Reshaping a minibinder against the Bifidobacterium protein BGLCM_1502

A methionine sits on a helix of the UPF0102 protein BGLCM_1502 from Bifidobacterium, with leucines on one side and arginines on the other. An 86-residue minibinder lays two helices across this partly oily, partly positive site. Nothing here is measured in a lab: every structure and outcome is a computer prediction.

Target sequence: MADTIPSSPFDATFEQCRRQLASCRLSARDLGSWGEAASACWLRTHGWRIVGHNWHCRYGELDLIALSATDELAFVEIKTRRGCQFGTPIEAVGVTKQTNLRRAAMLWMLEADHHINHVGIRFDVIGVLVHAGRIRFTHVPHAF

Starting binder: MDEEEIYKFVDAFFKVYDKYRELMKKALKKLVDEFFPDNKKYGKDLIKEFDRVLFDALYIVVKAIKKKSKKIKKYYYEDEDEEDEE

The predicted pose of the binder on its target:
């Protein structure tokens, strides 16, 4: 198959992401990676386009970089958790991380091959809760 | 700019941005709360819009200065001849 050596879960379909997330044997790292990929699939079903993911620099990592359905450039932090308690609020992004994510976003946008037309910039959070083989997405737009 | 200069550049601008962003948001919150005391959501939405526009404005400025800095660096570091080819 053309996708037999994926460099990340981002080559997976939503159903493949769901199956992986339902597995109780995932490490915390793998749980996060599959949560990020699932969030990308979920955003696409809402008319978003994914333009980058897992971009690293000295300030940290940008989980997802996407154009919203209204052409806003979004830097989306993904928080995946496993649990028995639906309704628990998504943990806020701390001030230090917010500062670093803004700097990382600036660096990403300054890269020569990241010239993308957009009508504004936003920082979002998506919470991914995995419980009993089900996934719930909570999207916090303009989180910070 | 090389990679180290870009990081120093971004750090310098974000020290200014972070400081004034917080001051302006606090000042705007006081104004918004005074003019829209019965509509907290609208007030919050206005502050979020300000924040988005402020960051995008910073990006425009940083991008412009980065482009200008490349041009200045090119001419300055080769000006021992003072003939700057261009």
């Amino acid at each position: 198959m053309a996708d037999t050596i994926p460099s990340s879960p981002f080559d997976a379909t939503f159903e493949q992401c769901r199956r992986q997330l339902a597995s109780c044997r995932l490490s915390a790292r793998d749980l996060g990676s599959w949560g990020e990929a699932a969030s990308a699939c979920w955003l696409r079903t809402h008319g978003w386009r994914i333009v980058g993911h897992n971009w690293h620099c000295r300030y940290g990592e940008l989980d997802l970089i996407a154009l919203s359905a209204t052409d806003e450039l979004a830097f989306v932090e993904i928080k995946t958790r496993r649990g028995c308690q639906f309704g628990t609020p998504i943990e806020a992004v701390g001030v230090t991380k917010q500062t670093n994510l803004r700097r990382a976003a600036m660096l990403w946008m300054l890269e020569a091959d990241h010239h993308i037309n957009h009508v504004g910039i936003r920082f979002d959070v998506i919470g991914v809760l995995v419980h009993a083989g089900r996934i719930r997405f909570t999207h916090v737009p303009h989180a910070f | 700019m090389d990679e180290e200069e870009i990081y120093k550049f971004v750090d310098a601008f974000f020290k200014v941005y972070d400081k004034y962003r917080e001051l302006m948001k606090k000042a705007l919150k006081k104004l918004v709360d005074e003019f829209f005391p019965d509509n907290k959501k609208y007030g919050k939405d206005l502050i979020k819009e300000f924040d988005r526009v402020l960051f995008d404005a910073l990006y425009i400025v940083v991008k412009a200065i980065k482009k200008k800095s490349k041009k200045i660096k090119k001419y300055y570091y080769e000006d021992e001849d003072e003939e700057d080819e261009e």

That methionine is the target's Met106. Each round changes the parent sequence, meaning the best binder so far, and is judged against it. Changed residues always belong to the binder.

Round 1. Lys66→Leu changes a second-helix residue that hydrogen-bonds to the backbone of target Leu110. This binder is predicted to bind about as strongly as the parent sequence, which stays. Leucine rests against Leu110 instead, so a nonpolar contact seems a fair trade for the hydrogen bond.

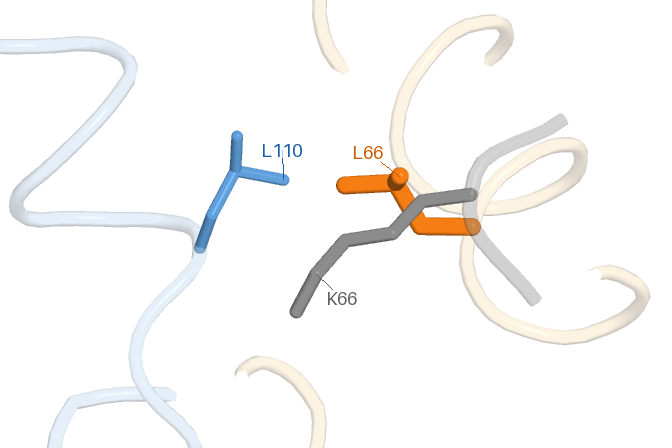
Lys66→Leu beside target Leu110, with the old side chain gray, the new one orange and the target's residues blue. In every panel, a dashed line is a polar contact in that particular model; some don't hold up in repeat predictions, and the text doesn't count them.

Round 2. Phe14→Tyr adds a hydroxyl to a first-helix ring lying against target Arg102, Arg103 and Met106. Think of this change as a predicted downgrade to binding, and leave it behind. Tyrosine keeps the arginines but trades Met106 for Thr99, and binder Asp18 loses its salt bridge to Arg103. The longer, more polar ring probably fits this spot poorly.

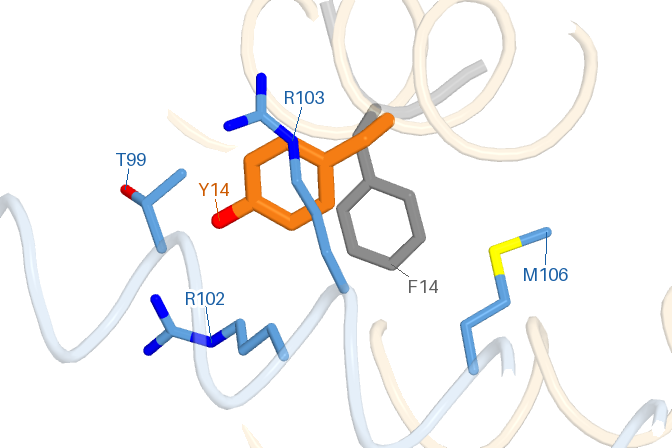
Phe14→Tyr with target Thr99, Arg102, Arg103 and Met106.

Round 3. Asp51→Asn removes a charge from a second-helix residue that only grazes target Arg102. After this change, the predicted affinity is lower, so Asp51 stays. Asparagine makes no lasting contact. The contacts explain little, though an acid may attract the arginine even from a distance.

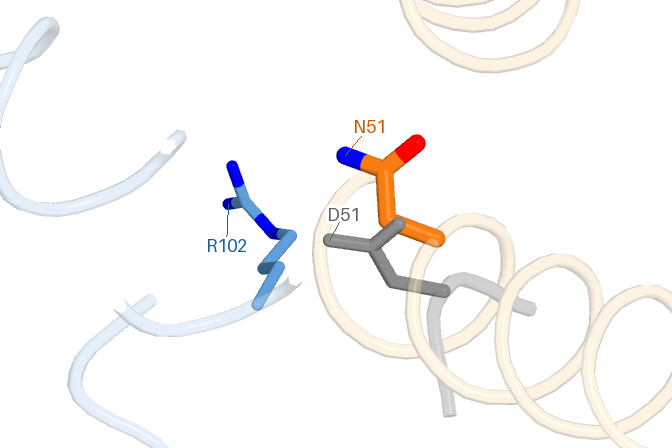
Asp51→Asn near target Arg102.

Round 4. Asp56→Arg/Tyr59→Leu alters the second helix, where Asp56 touches target Ile121 and Tyr59 covers Met106, Met109 and Leu110. When the pair is introduced, modelled binding declines, and neither change is kept. Leucine retains the tyrosine's partners, but arginine only brushes target His118, Val119 and Gly120, and binder Asp11 loses its salt bridge to Arg103. Either the reversed charge or the smaller hydrophobic side chain could be responsible.

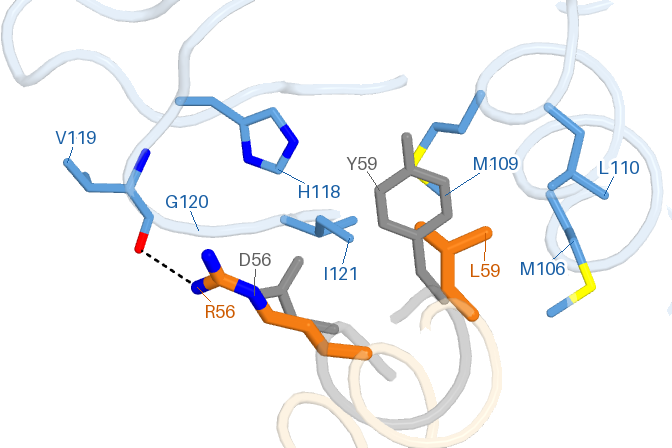
Asp56→Arg/Tyr59→Leu with target Met106, Met109, Leu110, His118 and Ile121.

Round 5. Lys48→Leu replaces a second-helix lysine in faint contact with target Pro141 and His142. This binder is expected to bind about as well as the parent sequence, so the lysine remains. Leucine reaches target Phe144, while binder Phe55 slips off Met109. A new hydrophobic contact at the rim apparently brings no net gain.

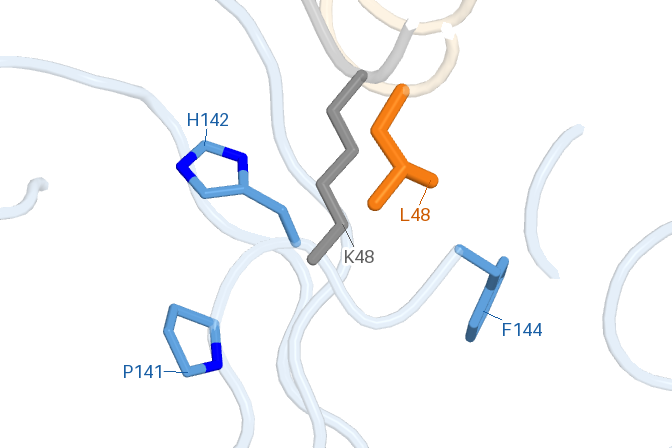
Lys48→Leu with target Pro141, His142 and Phe144.

Round 6. Asp18→His/Arg21→Met changes two first-helix charges: Asp18 forms a salt bridge with target Arg103, and Arg21 sits near the like-charged Arg102. Think of the pair as a large downgrade to predicted binding; it is discarded. Histidine touches target Thr99, methionine finds no steady partner, and binder Phe55, Asp56 and Leu58 each lose a contact. Any relief from repulsion seems outweighed, but the two changes cannot be judged separately.

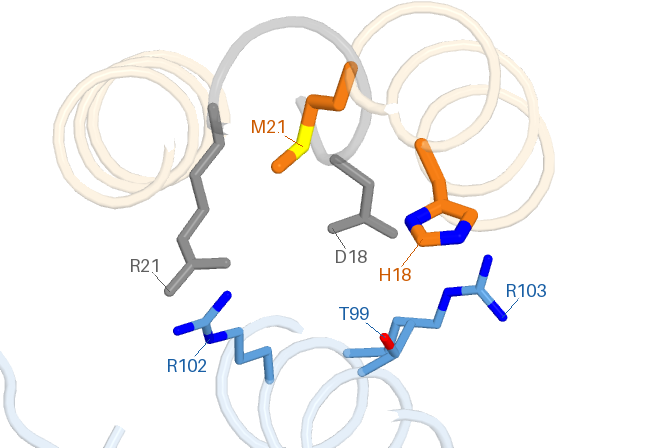
Asp18→His/Arg21→Met with target Thr99, Arg102 and Arg103.

Round 7. Tyr7→Val shrinks a first-helix residue that nestles against target Arg58, Tyr59 and Leu107, hydrogen-bonding to the backbone of Arg58 and, through its own backbone, to Tyr59. After this change, the computed affinity is lower, and tyrosine is retained. Valine still touches Arg58 and Leu107, but the hydrogen bonds go, as does the salt bridge from binder Glu4 to Arg58. Tyrosine's reach and hydroxyl probably help secure this target loop.

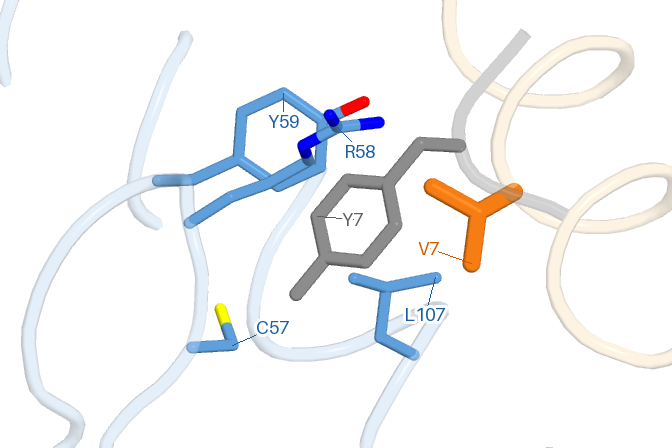
Tyr7→Val with target Cys57, Arg58, Tyr59 and Leu107.

Round 8. Glu3→Tyr/Phe14→Arg replaces a glutamate that skims target Arg58 and the ring that meets Arg102, Arg103 and Met106. With both introduced, predicted binding declines sharply, and the parent sequence stands. The binder cannot be placed reliably, so there are no new contacts to read. An arginine facing target arginines is a plausible cause, although the change at position 3 may contribute.

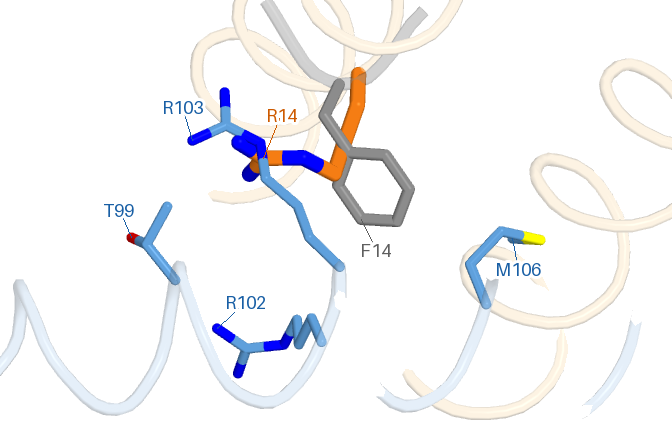
Phe14→Arg, laid onto the parent's pose, with target Thr99, Arg102, Arg103 and Met106.

Round 9. Lys15→Trp/Tyr59→Trp puts bulky rings in place of a first-helix lysine just reaching target Arg103 and the tyrosine covering Met106, Met109 and Leu110. This binder is predicted to bind more weakly than the parent sequence and is set aside. Trp15 remains marginal. Trp59 keeps Met109 but leaves Met106 and Leu110 for His118 and Ile121, and binder Phe55 also loses Met106. Poorer coverage of the target helix may be the cost, though neither change is isolated.

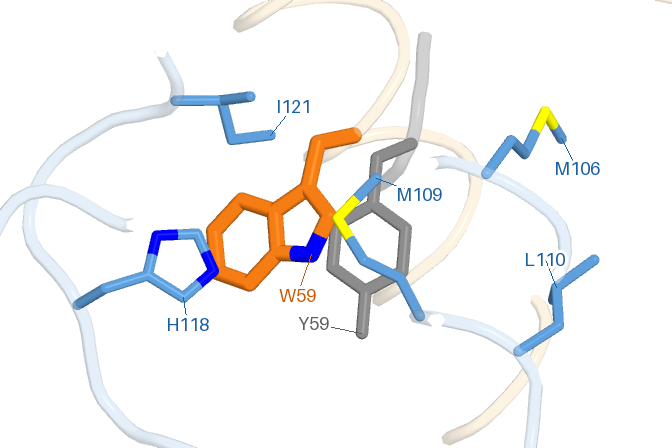
Tyr59→Trp with target Met106, Met109, Leu110, His118 and Ile121.

Round 10. Tyr7→His/Val10→Tyr changes the tyrosine bound to the target's Arg58 loop and a valine one turn along that touches target Tyr59, Arg103 and Leu107. Think of this pair as an expected downgrade to binding; neither change carries forward. The binder shifts, leaving His7 only weakly engaged and Tyr10 against Leu107 and Leu110. Binder Asp11 abandons target Tyr59 and Arg103 for Arg58. A weakened anchor, a crowded position 10, or both could explain the movement.

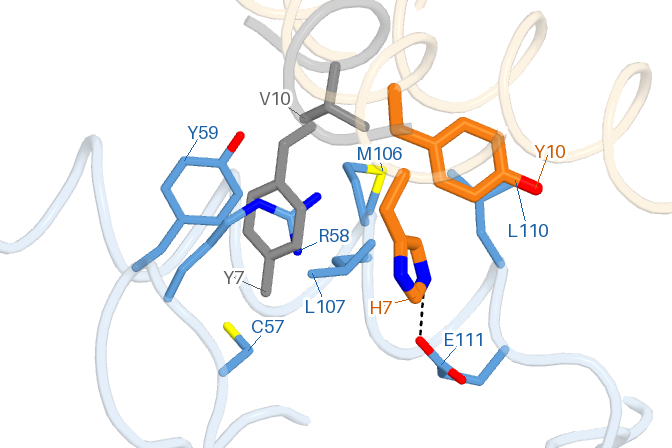
Tyr7→His/Val10→Tyr with target Arg58, Tyr59, Leu107 and Leu110.

Round 11. Tyr17→Ala/Asp56→Asn trims a first-helix ring that grazes target Arg102 and neutralizes the aspartate beside Ile121. After these changes, the modelled affinity is much lower, and both are dropped. Alanine has no stable contact, while asparagine touches Gly120 and Ile121 and hydrogen-bonds to the latter's backbone. Further away, binder Tyr7 and Asp11 lose hydrogen bonds to the target's Arg58 loop. A local gain can thus accompany wider losses, here from the missing ring, the missing charge or both.

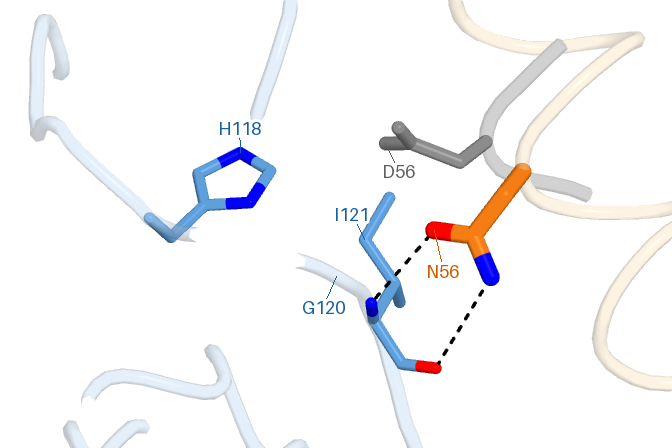
Asp56→Asn with target His118, Gly120 and Ile121.

Round 12. Asp18→Glu lengthens the acid paired with target Arg103. When it is introduced, predicted binding holds steady, and the parent sequence is unchanged. Glutamate gives up the salt bridge and only brushes Thr99. That bridge therefore looks dispensable, at least while the negative charge remains, and its loss alone is unlikely to explain round 6.

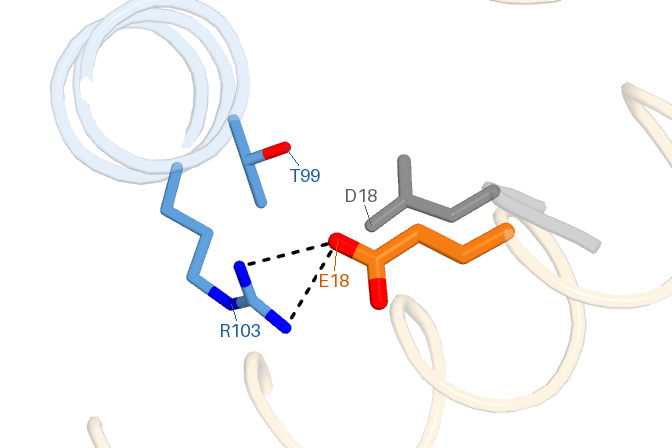
Asp18→Glu with target Thr99 and Arg103.

Round 13. Phe55→Ala removes a second-helix ring surrounded by target Arg102, Met106, Met109, Ile121 and Phe123. This binder is computed to bind about as strongly as the parent sequence, which keeps its phenylalanine. Alanine touches only Ile121, but the binder moves, bringing its Phe9 and Phe13 onto Met106. These rings may compensate, so the result need not mean that Phe55 does nothing in the original arrangement.

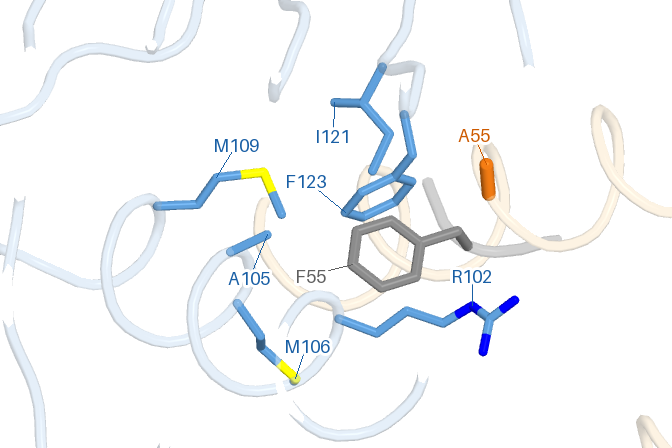
Phe55→Ala with target Arg102, Met106, Met109, Ile121 and Phe123.

Round 14. Phe14→Met puts a flexible chain in place of the ring against target Arg102, Arg103 and Met106. Think of this change as a predicted upgrade to binding; it enters the parent sequence. Methionine keeps the same partners, while binder Ile6 gains target Leu107, Lys63 gains His115, and Arg52 forms a salt bridge with Glu72. That bridge also appears in variants with weaker predicted binding, so it is a poor explanation alone. More likely, a pliable nonpolar chain fits among the arginine stems and Met106 better than either ring.

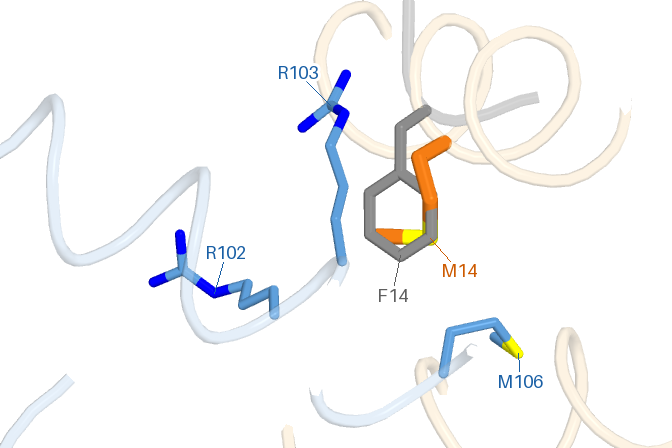
Phe14→Met with target Arg102, Arg103 and Met106.

Round 15. Met14→Asp places a short acid where methionine meets target Arg102, Arg103 and Met106. After this change, the expected affinity is far lower, so methionine stays. No dependable binding arrangement emerges. Although the arginines might seem to invite an acid, this position probably needs nonpolar bulk, and burying a charge there would be costly.

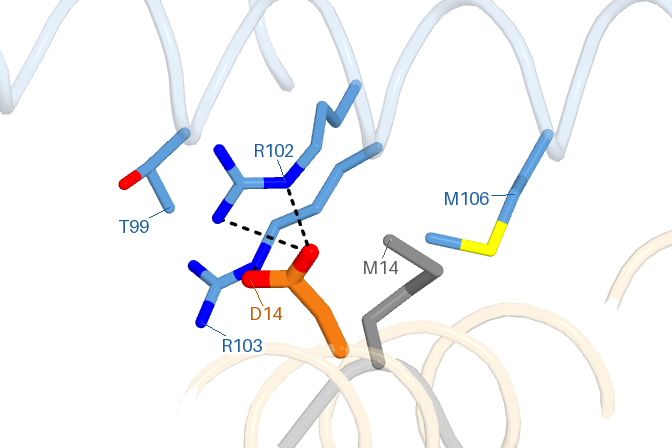
Met14→Asp with target Thr99, Arg102, Arg103 and Met106.

Round 16. Asp56→Glu/Val62→Met lengthens two second-helix residues. In the current parent, Asp56 touches target Ile121 and hydrogen-bonds to His118, while Val62 meets Met106 and Leu110. When the pair is introduced, predicted binding improves, and both changes join the parent sequence. Glutamate keeps the His118 bond and the Ile121 contact, and methionine keeps the valine's partners. With no new partners, the contacts do not explain the gain; either longer chain may simply fit more snugly.

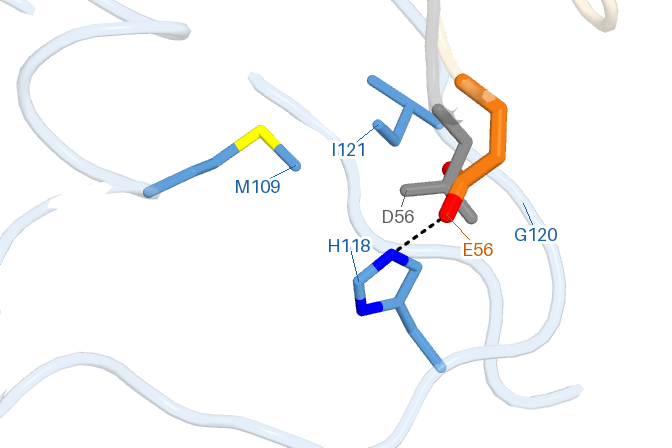
Asp56→Glu with target Met109, His118, Gly120 and Ile121.

Round 17. Phe9→Pro/Val10→Ala changes first-helix neighbours, with Phe9 now resting against target Leu110 and Val10 against target Tyr59 and Leu107. This binder is predicted to bind far more weakly than the parent sequence and is not kept. Neither new residue holds a contact, and binder Glu4, Ile6 and Tyr7 lose interactions too. Proline may distort the helix, and both changes remove hydrophobic surface, so the blame cannot be divided.

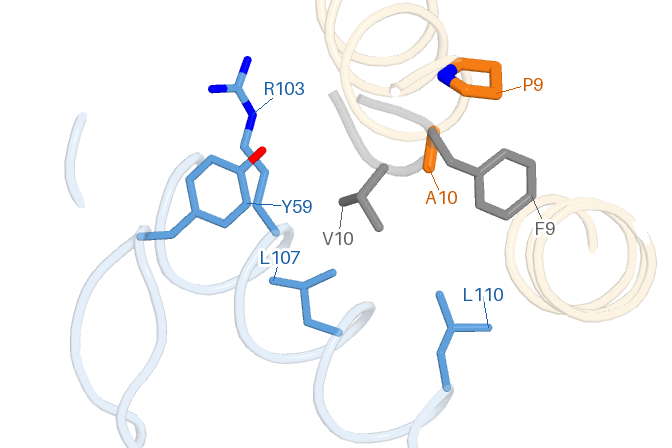
Phe9→Pro/Val10→Ala with target Tyr59, Arg103, Leu107 and Leu110.

The best design is the parent sequence from round 16, carrying Phe14→Met/Asp56→Glu/Val62→Met. Its interface is modelled with confidence, and it is predicted to bind far more strongly than the starting binder.

Final binder: MDEEEIYKFVDAFMKVYDKYRELMKKALKKLVDEFFPDNKKYGKDLIKEFDRVLFEALYIVMKAIKKKSKKIKKYYYEDEDEEDEE

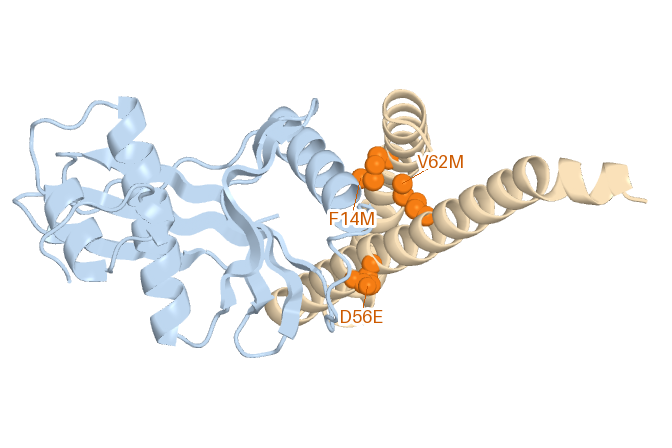
The final complex, with the target pale blue, the binder pale orange and the side chains that differ from the start as orange spheres.

The predictions favor a binder that covers the target's Met106, Leu107, Met109 and Leu110 with hydrophobic side chains. The clearest preference is at binder position 14, where flexible, nonpolar methionine fares better than phenylalanine, tyrosine or aspartate. On the second helix, Phe55, Leu58, Tyr59 and Met62 supply the cover, although Phe55 can give way to alanine if the binder shifts. Met62 is supported only together with Glu56, an acid that reaches target His118 and Ile121.

On the first helix, the predictions favor tyrosine at position 7 against the target's Arg58 loop, with Phe9 and Val10 left intact. Binder Glu3, Glu4, Asp11 and Asp18 pair with target Arg58 and Arg103, and Asp51 is best left acidic. Leucine at binder position 48 or 66 offers no predicted gain. They weigh against a charge at position 14 and a small residue at position 7 and, less certainly because these come from paired changes, against proline in the first helix or removing the acid at position 18 or 56.